Changing a minibinder against a DUF1330 domain-containing protein

The target is a DUF1330 domain-containing protein from Roseiarcaceae bacterium H3SJ34-1.

Target sequence: MVAYLFMERLELWDASFRDEYRALAARTTALHGGKYISVSRNHILLEGAGVPDVLSLVEFPTLGAAQEWYRSAEYQKAVKIRNTGSRDRLLLFEASAPAYAIAAGAT

Starting binder: QPTENERVAQELERQVERIKRSPKATAKERARLAEIRKAVRKAGKQPGEPSSRLLDFLRNLIMLFLT

Backbone model:
Amino acid sequence: MVAYLFMERLELWDASFRDEYRALAARTTALHGGKYISVSRNHILLEGAGVPDVLSLVEFPTLGAAQEWYRSAEYQKAVKIRNTGSRDRLLLFEASAPAYAIAAGAT
Amino acid sequence: QPTENERVAQELERQVERIKRSPKATAKERARLAEIRKAVRKAGKQPGEPSSRLLDFLRNLIMLFLT
Repeated sequence: MVAYLFMERLELWDASFRDEYRALAARTTALHGGKYISVSRNHILLEGAGVPDVLSLVEFPTLGAAQEWYRSAEYQKAVKIRNTGSRDRLLLFEASAPAYAIAAGAT
Repeated sequence: QPTENERVAQELERQVERIKRSPKATAKERARLAEIRKAVRKAGKQPGEPSSRLLDFLRNLIMLFLT
């Protein structure tokens, strides 16, 4: 079952980290089978508080692969670099595709 | 018939051009994207797993320019 990383940049006070972080993030996500499938700066807050600067959606082949990626030493180096200039929220969740696919096939 | 690597490379080249045309892209970013586009084209001409893994990395690198 595929898993998704939903990542929000909540605050940005110094952008100088971005070139080094982007390279490490690109390499480490690819090494763990992750694919960046969407990045948005045009999102609309419909309810709640806290509008992120940017949203990213990354697909991993499994939740375990995503967790191994996050805990990897190389990505944790990237986390330290990113934290010098931004505060982010990262959420992992599994896709619920089987439920709607099973219902469609039953009809 | 294009290979899977050729199809992925063509899509990534289109994404690079889309990003380069954005008024928010800096000259440094455009130069980096030009280098990435060259790597995408080279990897797309080579079938198989080593090039498909490189294309996966390049996809993520291109997308991260949007962050």

Every structure and effect described here is a model's prediction, with nothing measured in the lab.

The first step is R59K, at an arginine in the binder's third helix that grazes target Lys35 and Tyr36. By the model, binding is about as likely as before, and the starting design remains the incumbent, the best so far. Lysine still brushes Tyr36, so one long cation seems to serve much like another.

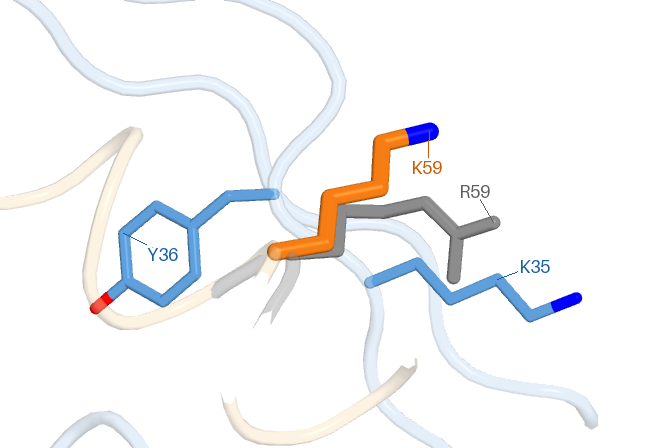
R59K beside target Lys35 and Tyr36, with the old side chain gray, the new one orange and target residues blue. Dashes in these pictures mark polar contacts in a single prediction; the text counts only contacts that most of the models share.

Next come E29K, D56S, N60F and T67I. Glu29 has no steady contact, and Asp56 skims target Ala30 and Lys35. Asn60 packs on target Ala26 and Tyr36 and hydrogen-bonds to the backbone of Gly34 and Tyr36, while Thr67 touches target Val39 and bonds to Arg18, Arg22 and Arg41. The variant is far less likely to bind, by the model, and cannot be placed reliably. Phenylalanine cannot make the asparagine's bonds, though any of the four changes could contribute.

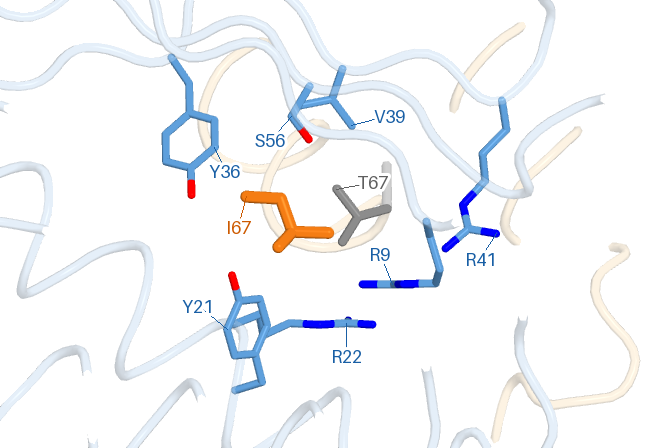
T67I near target Arg9, Arg22, Val39 and Arg41.

D56A alone trims the aspartate lying by target Ala30 and Lys35. The model finds this design more likely to bind, and it becomes the incumbent. Alanine only grazes Ala30, while binder Leu61 gains contact with target Arg22. Alanine favors helices more than aspartate does, so it may steady the third helix.

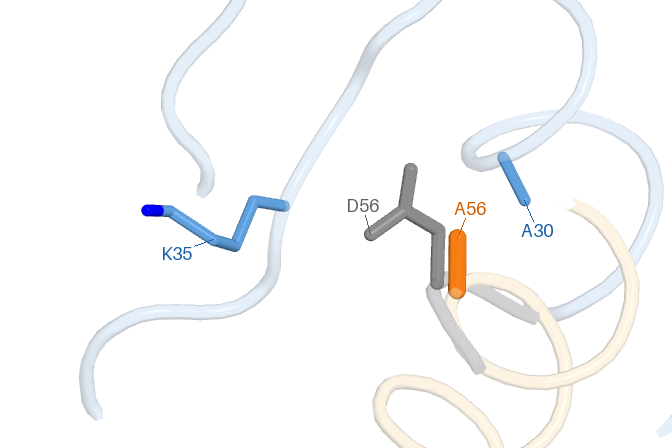
D56A beside target Ala30 and Lys35.

F57N and T67V replace a ring resting on target Ala26 and Arg27 and the terminal threonine, whose side chain bonds to target Arg22. Predicted binding becomes less likely, and neither is kept. Asn57 bonds to the Arg27 backbone but leaves Ala26; Val67 packs more widely around target Val39 but loses the bonds to Arg9 and Arg22. Either loss could matter.

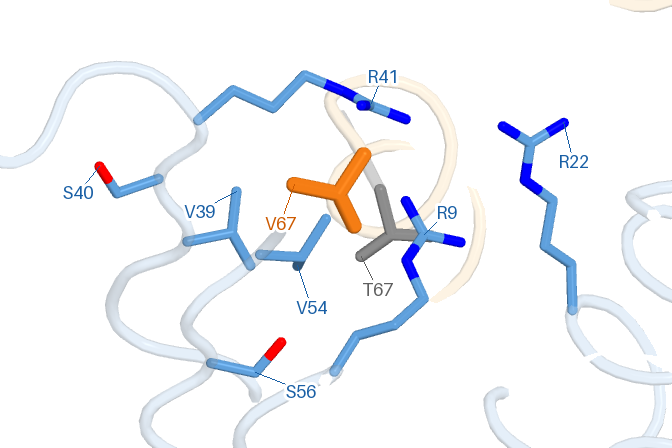
T67V among target Arg9, Arg22, Val39, Arg41 and Val54.

T67S removes just a methyl group from that threonine, which also packs on target Val39. The model sees about the same chance of binding, so the incumbent stands. Serine gives up Val39 but still bonds to target Arg22 and Arg41, suggesting the methyl is dispensable.

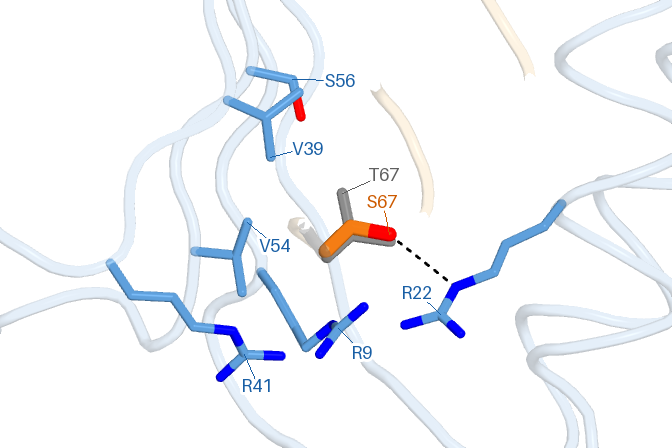
T67S near target Arg22, Val39 and Arg41.

K24Y and R59H alter a loop lysine with no steady contact and the arginine now resting on target Lys35. Together they make binding more likely, by the model, and both are carried forward. His59 keeps Lys35 and adds a hydrogen bond to the backbone of target Tyr36, on a strand; Tyr24 makes no steady contact here. The new bond, with less positive charge beside Lys35, is a plausible reason, though neither change is isolated.

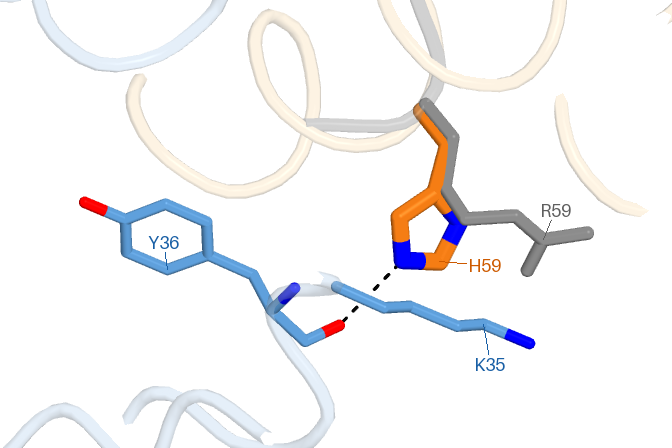
R59H beside target Lys35 and Tyr36.

H59R and N60I take away that histidine and the asparagine bonding to target Thr29 and the backbone of Gly34 and Tyr36. The model rates the pair far less likely to bind. Arg59 has no steady partner, and Ile60 packs on target Ala26, Thr29, Ala30 and Tyr36 without any hydrogen bond. Extra packing apparently cannot replace the polar links to the strand.

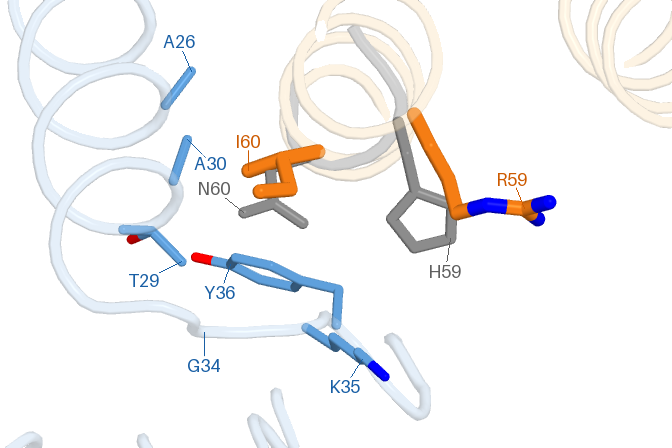
N60I and H59R by target Thr29, Gly34, Lys35 and Tyr36.

N60I is then paired with L64I, at a leucine nestled against target Arg22, Ala25, Ala26 and Tyr36. Binding is again far less likely in the model. Ile64 keeps the leucine's partners, but position 60 loses its hydrogen bonds and binder His59 lets go too. That points toward Asn60, although the branched isoleucine at 64 may also suit the helix poorly.

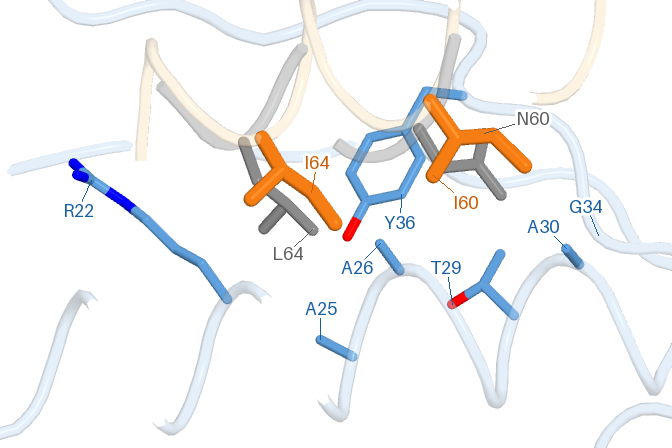
N60I and L64I against target Arg22, Ala25, Ala26 and Tyr36.

The next step combines E29G, A56G, N60D and L64N. Glu29 now forms a salt bridge with target Arg22, Ala56 skims target Ala30, and Asn60 and Leu64 flank target Tyr36. By the model, this variant is far less likely to bind, and no dependable complex emerges. Glycines may loosen the helices, aspartate cannot donate the amide's hydrogen bonds, and Asn64 puts a polar group in a nonpolar spot.

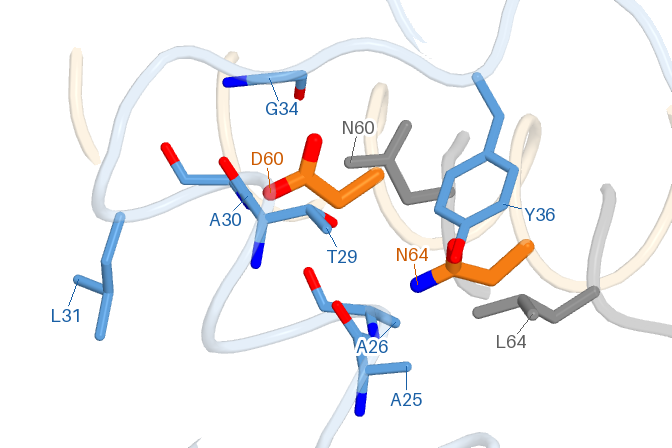
L64N and N60D, laid onto the incumbent's pose, near target Ala25, Ala26, Gly34 and Tyr36.

N60I and M63L change the same asparagine and a methionine lying across target Tyr36, Ser38 and Val39. The predicted chance of binding falls steeply, leaving the binder's position uncertain. Losing the amide is again a likely cause, and leucine may fit the strand less well than flexible methionine.

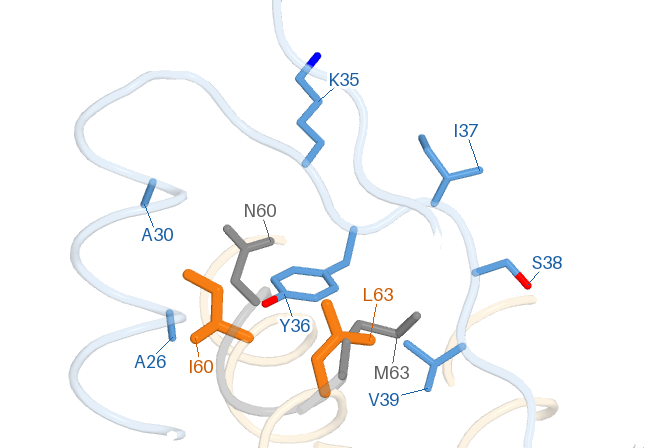
N60I and M63L near target Ala26, Tyr36, Ser38 and Val39.

R32Q comes with T67S. Arg32, in the second helix, forms a salt bridge with target Asp19; Thr67 packs on target Val39 and Val54 and bonds through its backbone to Arg9, Arg18 and Arg41. This design is more likely to bind, by the model, and takes over as incumbent. Gln32 hydrogen-bonds to Asp19, and Ser67 retains the bonds to Arg9 and Arg41. Since T67S was neutral earlier, R32Q may be responsible, perhaps by removing positive charge near an arginine-rich surface.

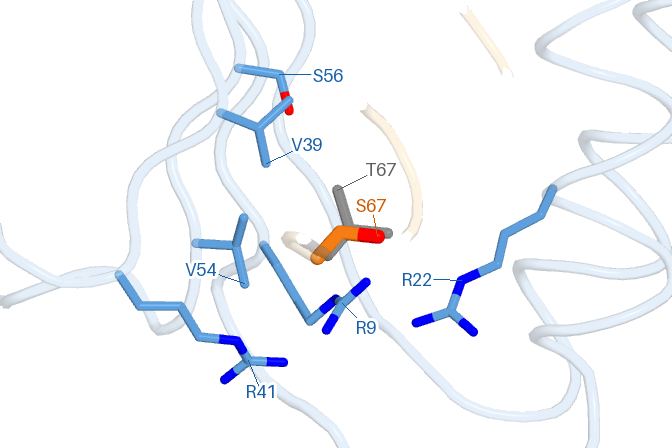
T67S near target Arg9, Val39, Arg41 and Val54.

Q1H and F57I change the first residue, which has no steady contact, and the ring on target Ala26 and Arg27. The modelled likelihood of binding hardly moves, and neither is adopted. Isoleucine keeps both contacts and reaches target Ala30, so an aromatic ring seems unnecessary.

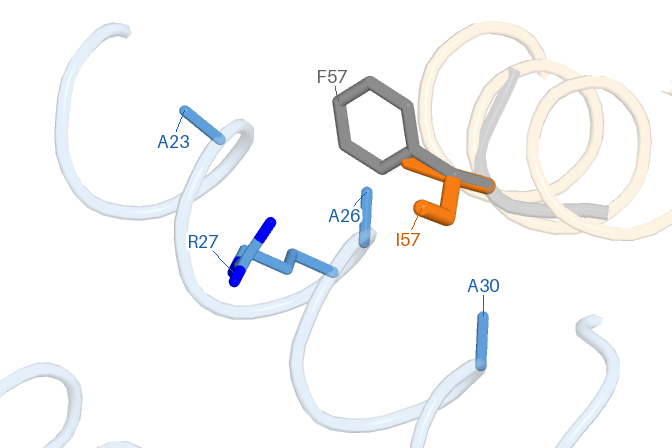
F57I against target Ala26, Arg27 and Ala30.

A34S alters a second-helix alanine with no steady target contact. The model puts it about level with the incumbent, which stays. Serine finds no partner either, which probably explains the indifference.

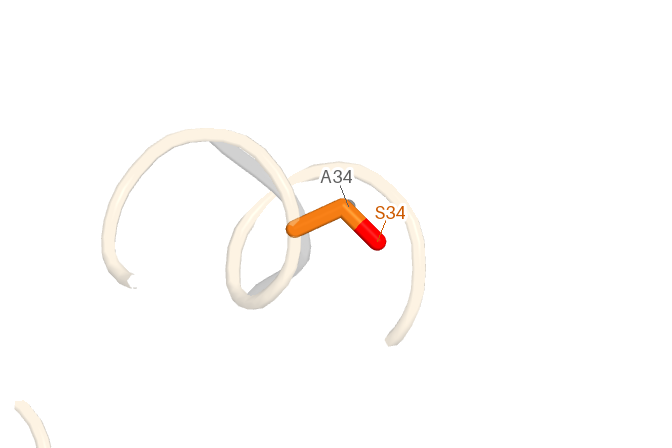
A34S, with no target residue close enough to draw.

F57V and H59R replace the ring on target Ala26 and Arg27 and the histidine on target Lys35 and Tyr36. Binding is about equally likely, by the model, so the incumbent holds. Valine covers Ala26, Arg27 and Ala30, and this time arginine keeps the bond to the Tyr36 backbone. Its tolerance here casts more suspicion on N60I in their earlier pairing.

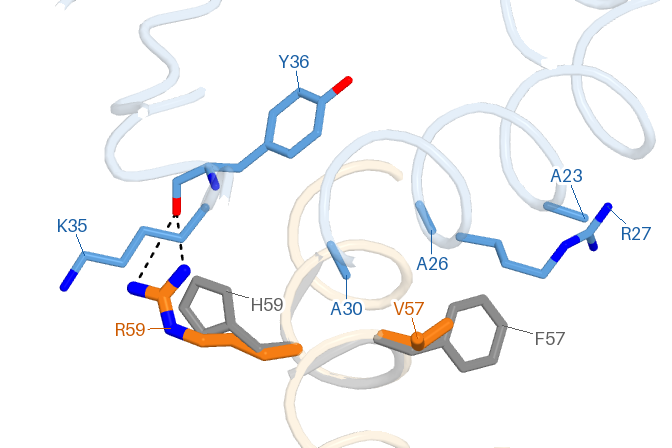
F57V and H59R by target Ala26, Arg27, Lys35 and Tyr36.

E29Q, Q32S, L61D and M63K arrive together. Glu29 pairs with target Arg22 and Gln32 with Asp19; Leu61 rests on target Arg22 and Ala26, and Met63 spans target Tyr36, Ser38 and Val39. The model makes this variant far less likely to bind. Both second-helix contacts vanish. Asp61 gains a salt bridge to Arg22 and Lys63 a bond to the target Ile37 backbone, but most of their packing goes, and the new polar contacts apparently cannot compensate.

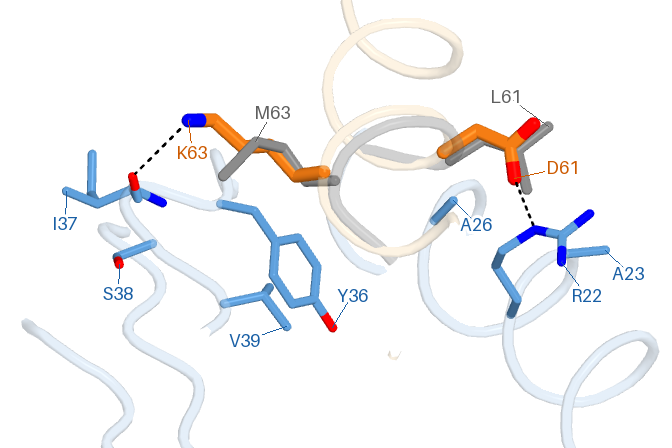
M63K and L61D near target Arg22, Ala26, Tyr36 and Ile37.

F65P and S67Q change a phenylalanine grazing target Arg22 and the serine whose backbone bonds to target Arg9 and Arg41. Binding becomes much less likely, according to the model. Pro65 still grazes Arg22 and Gln67 packs on target Val39 and Val54, but residues 66 and 67 lose their backbone bonds. Proline may distort the helix end that positions them.

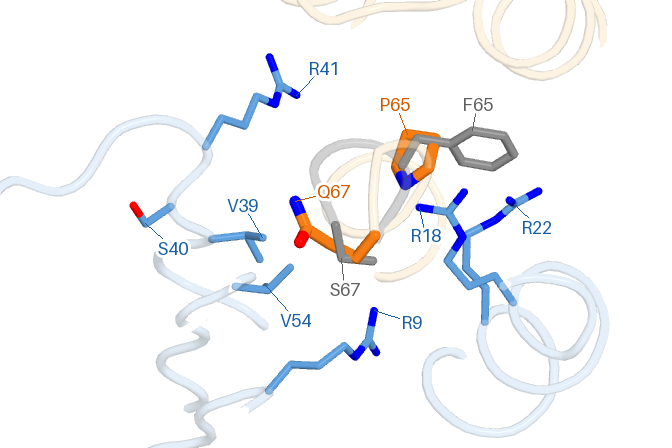
S67Q and F65P near target Arg9, Arg22, Val39 and Arg41.

Another step brings I19V, K28R, S51G and F57I. Ile19 and Ser51 have no steady contact, Lys28 forms a salt bridge with target Asp19, and Phe57 rests on target Ala26 and Arg27. By the model, the result is more likely to bind, and it becomes the incumbent. Ile57 adds target Ala30, while the other three make no steady contact. Since F57I brought no gain alongside Q1H, the contacts do not explain the improvement.

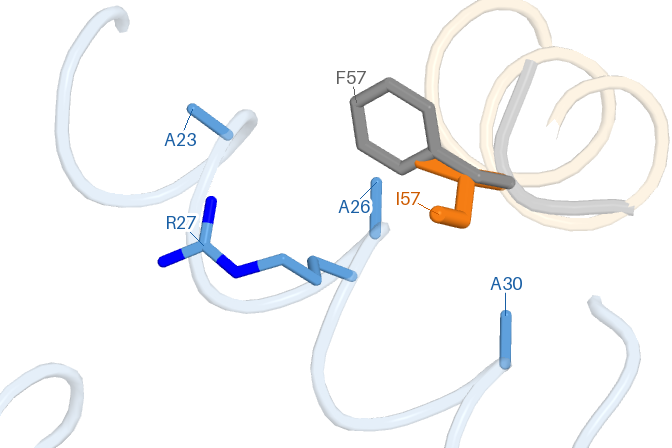
F57I beside target Ala26, Arg27 and Ala30.

N60F and M63V replace the asparagine bonded to the backbone of target Gly34 and Tyr36 and the methionine on the strand. The model judges binding far less likely and finds no convincing placement. The ring probably forfeits the hydrogen bonds, and valine may be too short to span the strand.

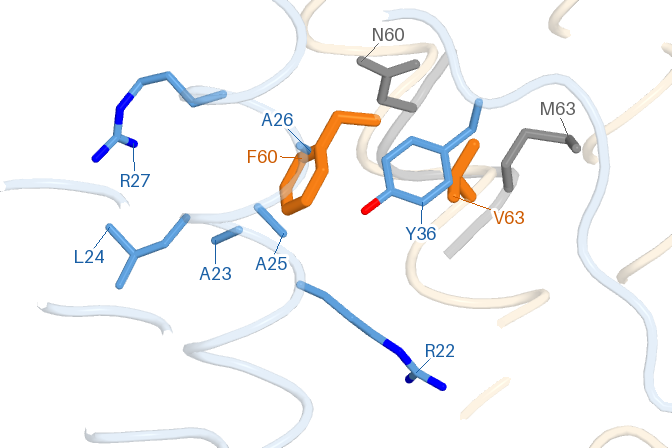
N60F and M63V, laid onto the incumbent's pose, near target Ala25, Ala26 and Tyr36.

The best design carries I19V, K24Y, K28R, R32Q, S51G, D56A, F57I, R59H and T67S. By the model, it is far more likely to bind than the start, with a confidently predicted interface in which Tyr24 now packs on target Arg41.

Final binder: QPTENERVAQELERQVERVKRSPYATARERAQLAEIRKAVRKAGKQPGEPGSRLLAILHNLIMLFLS

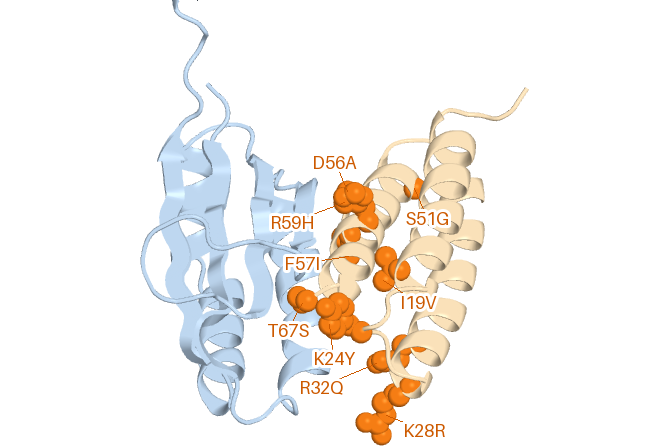
The final complex, target pale blue and binder pale orange, with side chains that differ from the start as orange spheres.

The predictions favor a binder helix lying between the target's Arg22 to Ala30 helix and its Lys35 to Val39 strand. Binder position 60 appears to need asparagine, bonding to the backbone of target Gly34 and Tyr36: every variant replacing it fares far worse, though always with other changes. Leu61, Met63, Leu64 and Leu66 supply nonpolar packing. Position 57 accepts phenylalanine, isoleucine or valine, 56 favors alanine over aspartate, and 59 suits histidine but tolerates arginine. Serine or threonine serves at 67, with the backbone reaching target arginines, while Glu29 and Gln32 meet target Arg22 and Asp19. The predictions argue against hydrophobic replacements for Asn60, polar or charged residues in the packing positions, and proline near the helix end.